The target is a rhodanese domain-containing protein from Pseudomonadota.

Target sequence: MTQNQDPAVHEISVDEFDEFIENHETLVILDVREPAEHAAAHIPRSVNVPLDLLAAAATAGTPTTNPALAGAREKTIVIYCADGSTSRKAVALLQARGFERVYCLAGGLAHWRAAGQAVIAEDA

Starting binder: SAREELIERLKEFALRELRERGRLELLEELPESVQRELLTRVARFMIRKGPGDPEVRRRSMEMLERMIERAHARAQ

A model of the two together, with the target as the first chain:
């Protein structure tokens, strides 16, 4: 596999994410979709912070700081969206704010579900 | 223990596979502690997902190559 795109180092597969969950004790899983999407179905233990609110949520020491991101600059963070199309923007946004160990899930929740991985979903 | 023995056998499998793919030197260029960490992590993954399943072994090797790539990127 050639590395013709450096951003691919921060994009991880379902298998890699599954391994991260098992291997990283302080992992933060960040769902950047809208709240209704998160409520309907989400990866276990994920925290929902919509993309449009992420910059404010990641800014330390303000009323808008999200508790999951407060003090998380030392943690490994995996970000996902519905299909992987927007989570790279979220990675860049957090990197600009000093988060160093930030990854996004290739193919988003869609690939996670297609691989048969655990999802918390509403009864329906 | 039987689990520890299986982990060591799977590490040996991973090393053999990397050699056959021409990727062993990439692993060996990393610090020894990193080499041990990556091999242990991939072995544990295989055990959890089904080490006797060839598809699990194939996917695990793909994952290991990505882990090696990321380790080199961080050393840059």
């Amino acid at each position: 596999m050639t590395q013709n795109q450096d951003p691919a180092v921060h994009e991880i597969s379902v298998d890699e994410f599954d391994e991260f969950i098992e291997n990283h004790e302080t992992l933060v899983i960040l769902d950047v979709r809208e709240p209704a999407e998160h409520a309907a179905a989400h990866i276990p233990r994920s925290v929902n912070v919509p993309l449009d609110l992420l910059a404010a949520a990641a800014t330390a020491g303000t009323p808008t700081t999200n508790p999951a991101l407060a003090g998380a600059r030392e943690k490994t963070i995996v970000i996902y969206c519905a299909d992987g199309s927007t989570s790279r923007k979220a990675v860049a946004l957090l990197q600009a704010r000093g988060f160093e160990r930030v990854y996004c899930l290739a193919g988003g929740l869609a690939h996670w579900r297609a691989a048969g991985q655990a999802v918390i979903a509403e009864d329906a | 223990s039987a689990r520890e023995e299986l982990i060591e056998r799977l590490k040996e499998f991973a090393l053999r596979e990397l050699r056959e793919r021409g990727r062993l030197e990439l692993l060996e260029e990393l610090p020894e502690s990193v080499q041990r960490e990556l091999l242990t992590r991939v072995a544990r993954f295989m055990i959890r997902k089904g080490p006797g399943d060839p598809e699990v072994r194939r996917r695990s090797m793909e994952m290991l190559e990505r882990m090696i790539e990321r380790a080199h990127a961080r050393a840059q």

Every structure and binding outcome described here comes from computational prediction, not from measurement.

## Mutant 1: R41M

Basically, R41M pushes predicted binding downward. Arg41, on the binder's third helix, makes a salt bridge with target Glu19 and rests against Asn23. Methionine still touches Glu19 and reaches Phe20, but has no charge to offer. Binder Arg48 picks up Glu19 amid other small rearrangements, apparently without making up the loss. The starting design remains the running best.

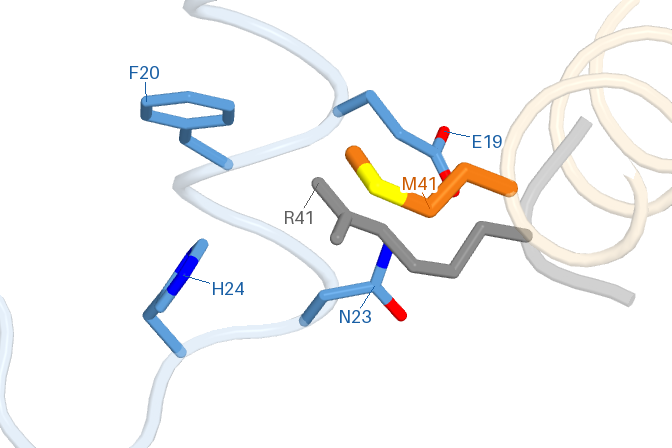
R41M, with the old side chain in gray, the new one in orange, and target Glu19, Phe20 and Asn23 in blue. Only one of the repeated predictions is pictured each time, with dashes for its possible hydrogen bonds; the text goes by what most predictions agree on, which may be fewer bonds.

## Mutant 2: R41H

When R41H is introduced into the running best, predicted binding is weakened. Histidine stays against target Glu19 and Asn23, but the salt bridge becomes a hydrogen bond. Binder Arg48 again pairs with Glu19, and Arg44 bonds to Asn23. A shorter, mostly neutral side chain seems a poor substitute for arginine here, so Arg41 stays.

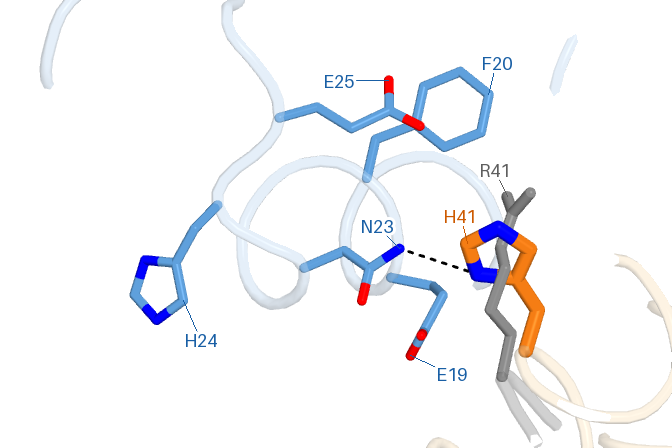
R41H beside target Glu19, Phe20 and Asn23.

## Mutant 3: K49N and R70K

Together, K49N and R70K are predicted to render the binder far less potent than the running best. Binder Lys49 pairs with target Asp18, while Arg70, on the fourth helix, pairs with Glu16 and lies against Val9. Asparagine drops a charge, and lysine lacks arginine's broad, flat tip. The mutant cannot be placed reliably on the target, and either mutation could be responsible. Neither is kept.

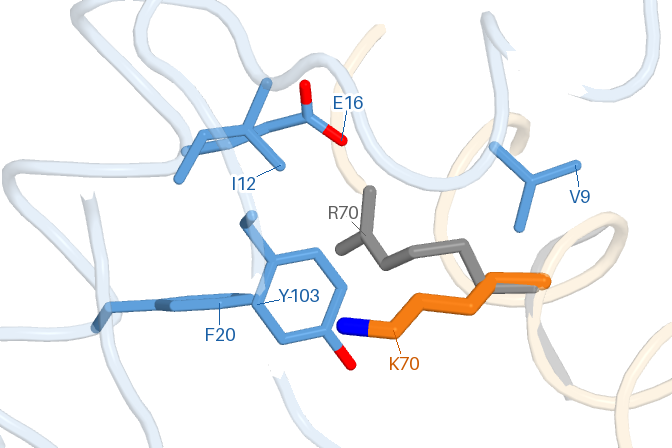
R70K, overlaid on the earlier design's pose, near target Val9, Glu16 and Phe20.

## Mutant 4: M63L

When M63L is introduced into the running best, predicted binding improves. Leucine, on the fourth helix, sits against target Glu16 and Glu19 just as methionine does, so the contacts don't explain the gain. Possibly the less flexible leucine covers the carbon portions of those glutamates at a smaller cost in ordering. This mutant becomes the running best.

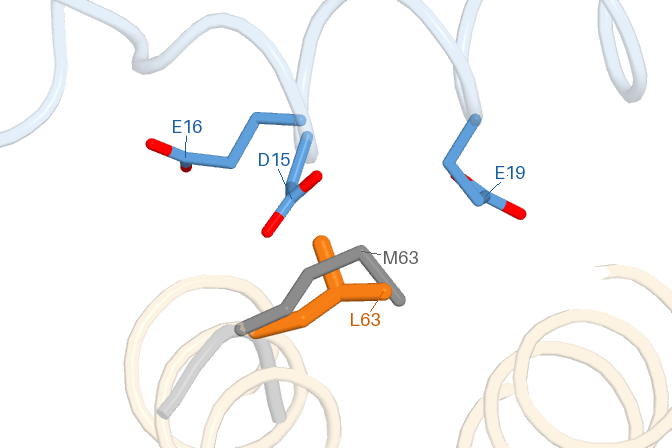
M63L beside target Asp15, Glu16 and Glu19.

## Mutant 5: R59K and L63H

If you make R59K and L63H in this binder, predicted binding goes down sharply, and no trustworthy bound arrangement emerges. Binder Arg59 normally forms a salt bridge with target Asp15, which the shorter lysine may struggle to reach. Histidine puts a polar ring where leucine meets Glu16 and Glu19. The two effects can't be separated, and both mutations are dropped.

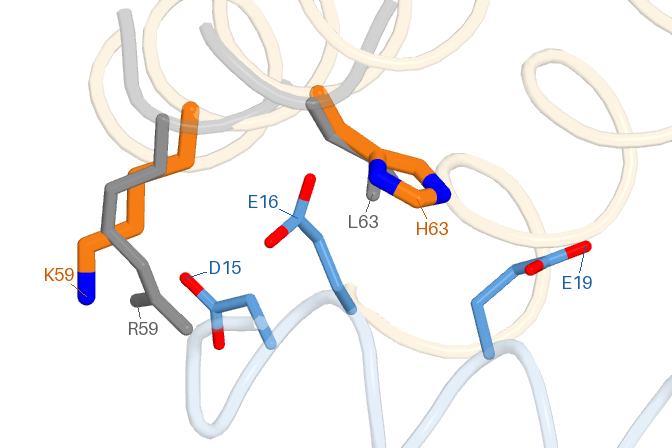
L63H and R59K near target Asp15, Glu16 and Glu19.

## Mutant 6: R41E and A73L

The variant carrying R41E and A73L is predicted to be strongly affinity-lowering. Glutamate replaces the binder arginine paired with target Glu19, while leucine enlarges the alanine touching Val9. With no dependable model of the complex, charge repulsion is only a suspect, though it fits the earlier losses at position 41. The running best is unchanged.

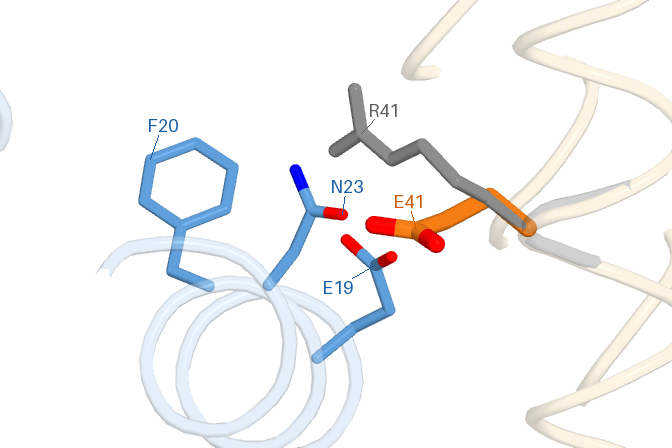
R41E, superimposed on the earlier design's pose, with target Glu19, Phe20 and Asn23.

## Mutant 7: R70E

Basically, R70E pushes predicted binding steeply downward. In the running best, Arg70 lies against target Val9, Phe20 and Tyr103 and pairs with Glu16. Glutamate is shorter and would bring a negative charge toward Glu16, plausibly spoiling both packing and pairing. The mutant finds no convincing position on the target and is set aside.

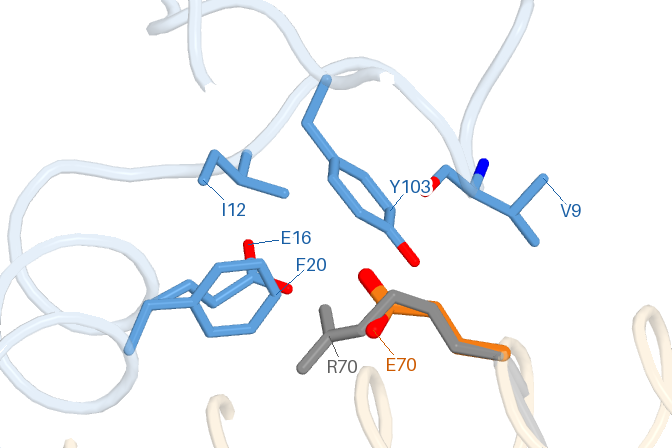
R70E, placed on the earlier design's pose, among target Val9, Glu16, Phe20 and Tyr103.

## Mutant 8: F45K and A73T

When F45K and A73T are introduced into the running best, predicted binding is greatly weakened, leaving the docking uncertain. Binder Phe45 covers target Asp15 and Glu19. Lysine looks attractive beside those acids but gives up the ring's broad surface, while threonine brings a hydroxyl near target Val9 and suits a helix less well than alanine. Either could hurt, and neither is retained.

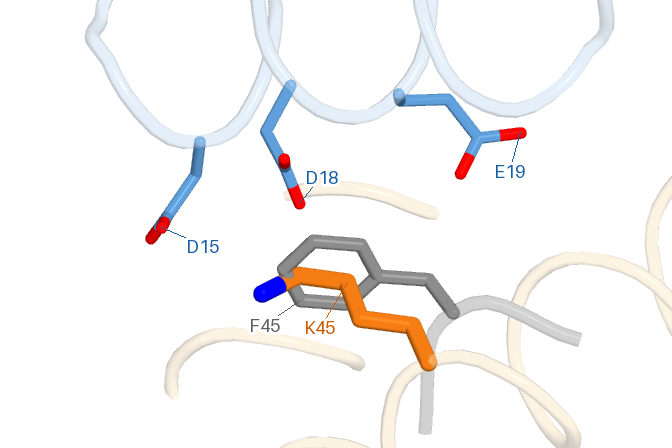
F45K beside target Asp15, Asp18 and Glu19.

## Mutant 9: R70A

R70A is expected to render the binder much less potent than the running best. Alanine loses arginine's hold on target Val9, Glu16, Phe20 and Tyr103. Binder Arg66 also loses its hydrogen bond to the backbone of target Ala8, and binder Met67 leaves Glu19. Since removing the side chain is so costly even without added repulsion, Arg70 looks like an anchor, and it stays.

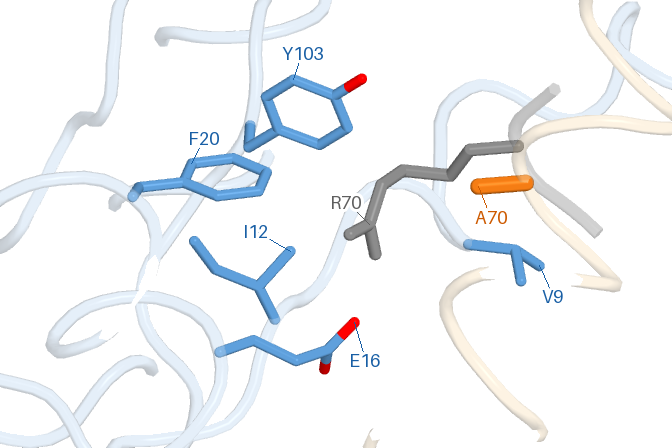
R70A with target Val9, Glu16, Phe20 and Tyr103.

## Mutant 10: L63R

When L63R is introduced into the running best, predicted binding declines steeply. Arginine might seem a natural partner for target Glu16 and Glu19, yet no credible complex results. Those glutamates already pair with binder Arg66, Arg70 and Arg41, so another long cation may crowd the site while removing a useful hydrophobic contact. Leu63 stays.

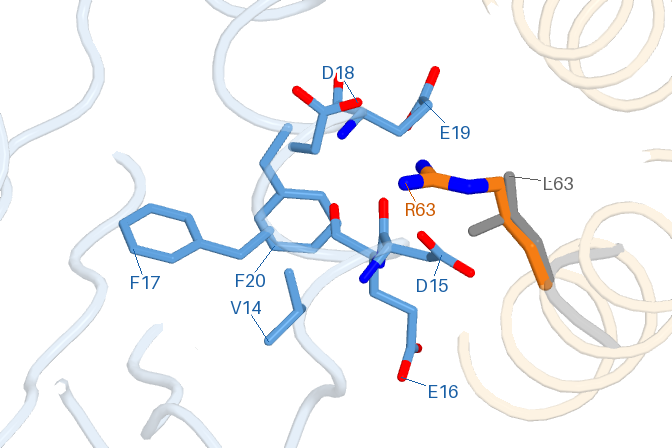
L63R, laid onto the earlier design's pose, near target Asp15, Glu16 and Glu19.

## Mutant 11: E69M and R70Y

If you make E69M and R70Y in this binder, predicted binding goes down. Tyrosine keeps arginine's neighbors on the target, adds Ile12, and hydrogen-bonds to Glu16 and the Glu11 backbone, but cannot form the salt bridge. Met69 only grazes target Val9, where Glu69 sits firmly, and binder Met67 loses Glu19. Extra contacts may not repay the lost charge, although the pairing of mutations leaves the cause open. Both are discarded.

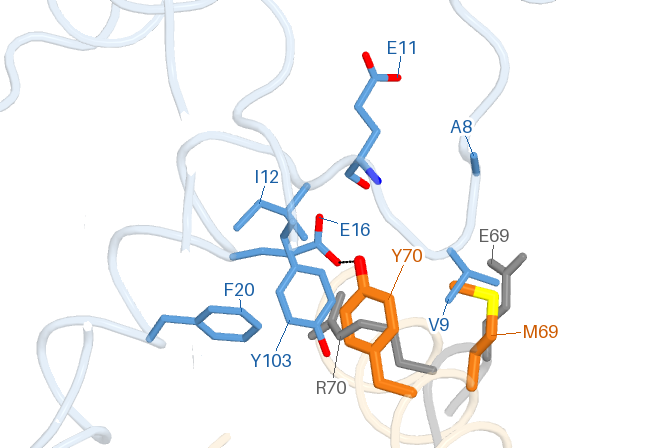
R70Y and E69M among target Val9, Glu11, Ile12, Glu16, Phe20 and Tyr103.

## Mutant 12: R57Q and A73F

The variant carrying R57Q and A73F is predicted to be affinity-enhancing. Neither arginine nor glutamine at binder position 57 engages the target consistently. Phe73 keeps alanine's contact with target Val9 and extends to Asn4. A larger hydrophobic surface against that loop is an appealing explanation, but neither mutation is tested alone. Both enter the running best.

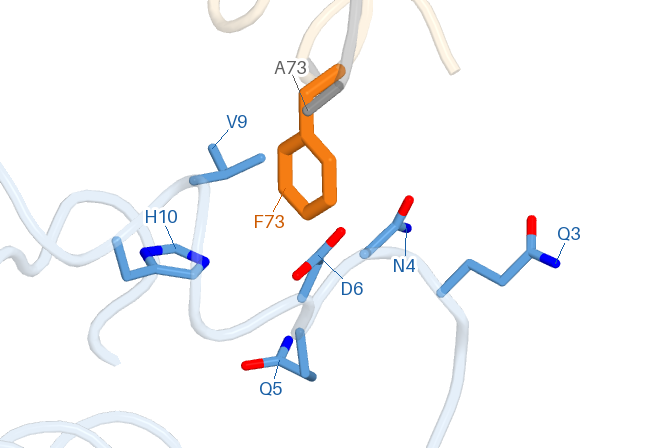
A73F near target Asn4, Asp6 and Val9.

## Mutant 13: L63T

Basically, L63T pushes predicted binding downward. Leucine rests against target Glu16 and Glu19, whereas the smaller, polar threonine merely brushes Asp15 and Glu16. Taken with the other mutants here, this suggests the position needs a nonpolar side chain long enough to fill the gap. Leucine is retained.

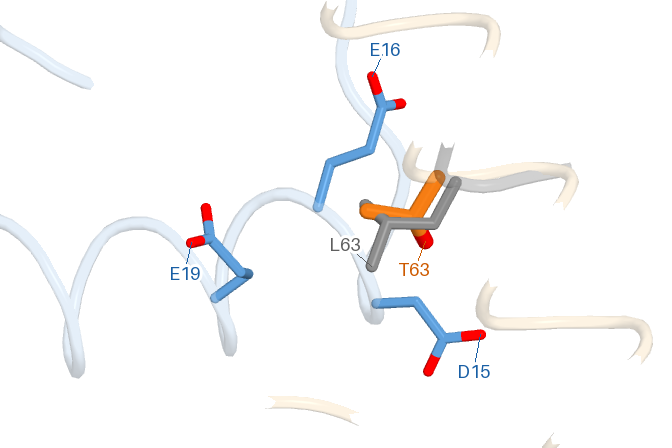
L63T beside target Asp15, Glu16 and Glu19.

## Mutant 14: L27I

When L27I is introduced into the running best, predicted binding is left essentially unchanged. Position 27 is on the binder's second helix, and neither residue makes lasting contact with the target. So conservative a swap has little obvious way to affect the interface, and it is not adopted.

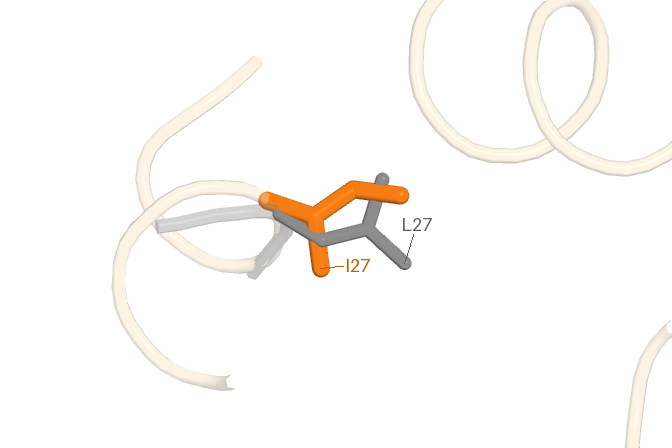
L27I, with no target residue close enough to draw.

## Mutant 15: R41N and R59K

R41N with R59K is expected to render the binder far less potent than the running best. Asn41 still touches target Asn23 but offers Glu19 only a hydrogen bond. Lys59 keeps its charge yet hardly reaches target Asp15. Both salt bridges disappear, which probably accounts for the drop, though their shares are unknown. Both arginines stay.

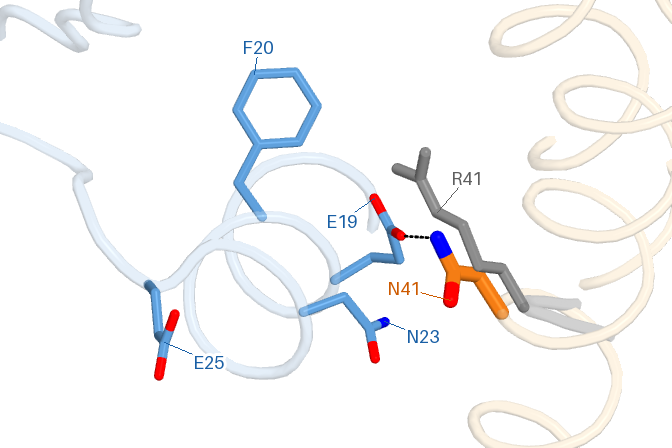
R41N with target Glu19, Phe20 and Asn23.

## Mutant 16: P51A

When P51A is introduced into the running best, predicted binding holds steady. Pro51 sits in the loop between the binder's third and fourth helices, and neither it nor alanine has a persistent partner on the target. The loop seems to tolerate the extra flexibility, but with nothing gained, proline stays.

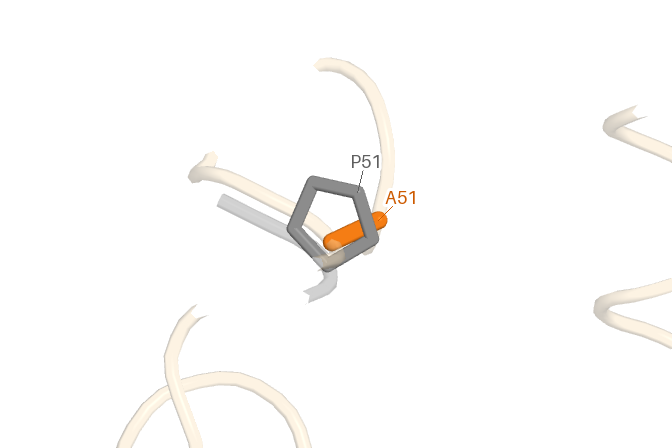
P51A, with no target residue near enough to show.

## Mutant 17: F45M

If you make F45M in this binder, predicted binding goes down a long way. Methionine keeps target Glu19 but trades Asp15 for Glu22, and binder Met67 comes away from Glu19. Hydrophobic character alone appears insufficient here, and the broad, rigid ring probably matters for seating the helix. Phe45 remains.

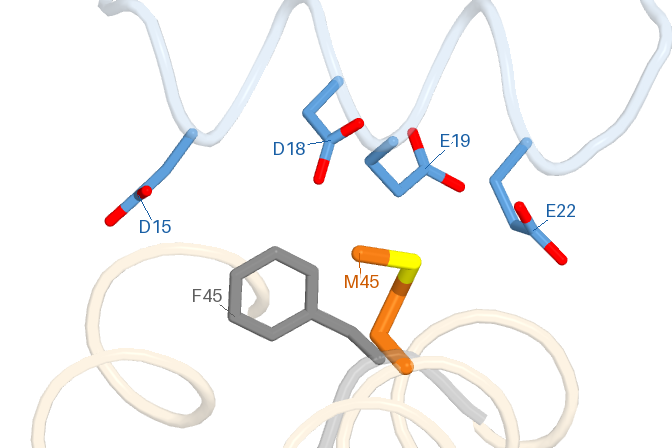
F45M beside target Asp15, Glu19 and Glu22.

## Mutant 18: R48A and R74E

The variant carrying R48A and R74E is predicted to be strongly affinity-lowering. Binder Arg48 pairs with target Asp18 and lies against Glu22, while alanine loses the bridge and scarcely meets Glu22. Position 74 only skims target Tyr103 with either residue. The contacts point toward R48A, but reversing a charge near an acidic surface could also contribute. Neither mutation is carried forward.

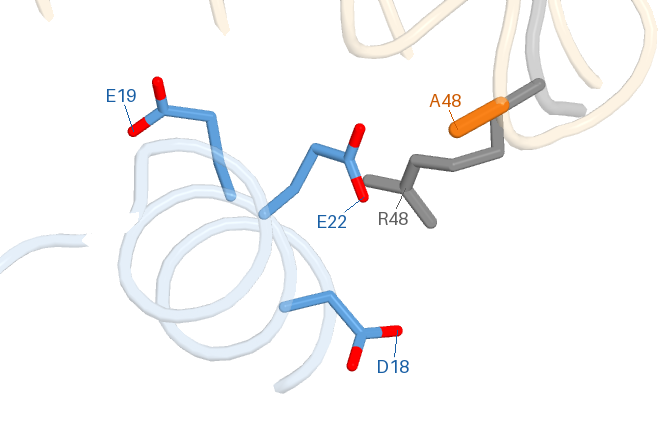
R48A with target Asp18, Glu19 and Glu22.

## Mutant 19: L6E

Basically, L6E pushes predicted binding upward. Position 6 is on the binder's first helix, and neither leucine nor glutamate stays in touch with the target. The contacts offer no explanation, so any benefit is presumably indirect. This mutant becomes the running best.

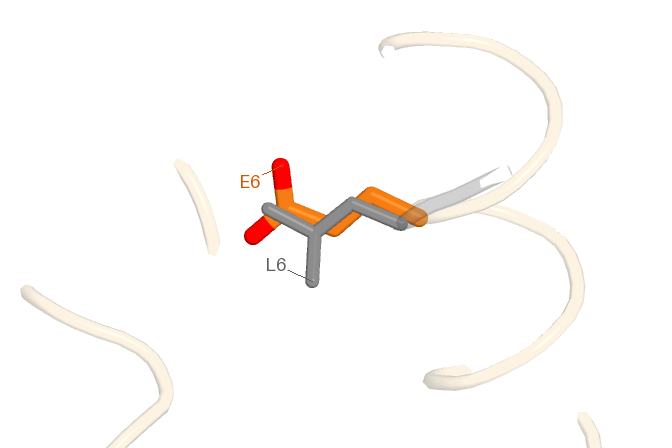
L6E, with no target residue close enough to include.

## What this target wants

The best design overall carries L6E, R57Q, M63L and A73F. It has a confidently modelled interface and is predicted to bind far better than the starting design.

Final binder: SAREEEIERLKEFALRELRERGRLELLEELPESVQRELLTRVARFMIRKGPGDPEVQRRSMELLERMIERAHFRAQ

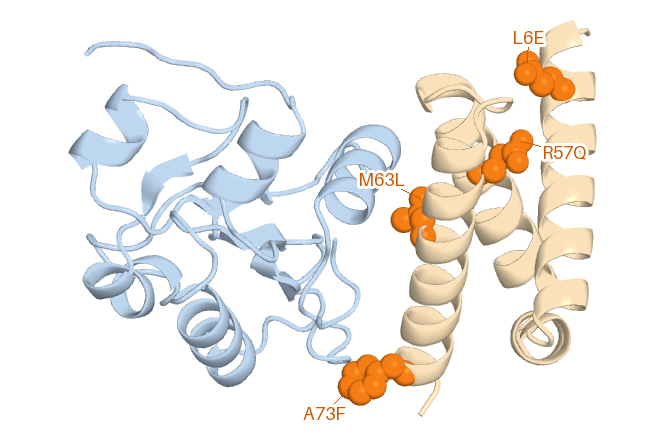
The final complex, with the target in pale blue, the binder in pale orange, and side chains that differ from the start as orange spheres.

The predictions favor long, positive side chains on the binder's third and fourth helices, facing the target's acidic helix. Arg41 pairs with target Glu19, Arg48 with Asp18 and Glu22, Lys49 with Asp18, Arg59 with Asp15, and Arg66 and Arg70 with Glu16. Single mutations support Arg41 and especially Arg70, which also lies against target Val9, Phe20 and Tyr103. The case for the others rests on double mutants or contacts alone.

Between these charges, the models favor well-fitted nonpolar side chains: an aromatic ring at binder position 45 over target Asp15 and Glu19, and leucine at 63 against Glu16 and Glu19. Phe73 against target Val9 is compatible with improved predicted binding, though its own contribution is unproven.

The predictions argue against shortening, neutralizing or reversing the interface arginines, replacing Phe45 with a flexible chain, or putting polar or charged residues at position 63. Even on this acidic surface, a positive charge appears to be no substitute for good packing.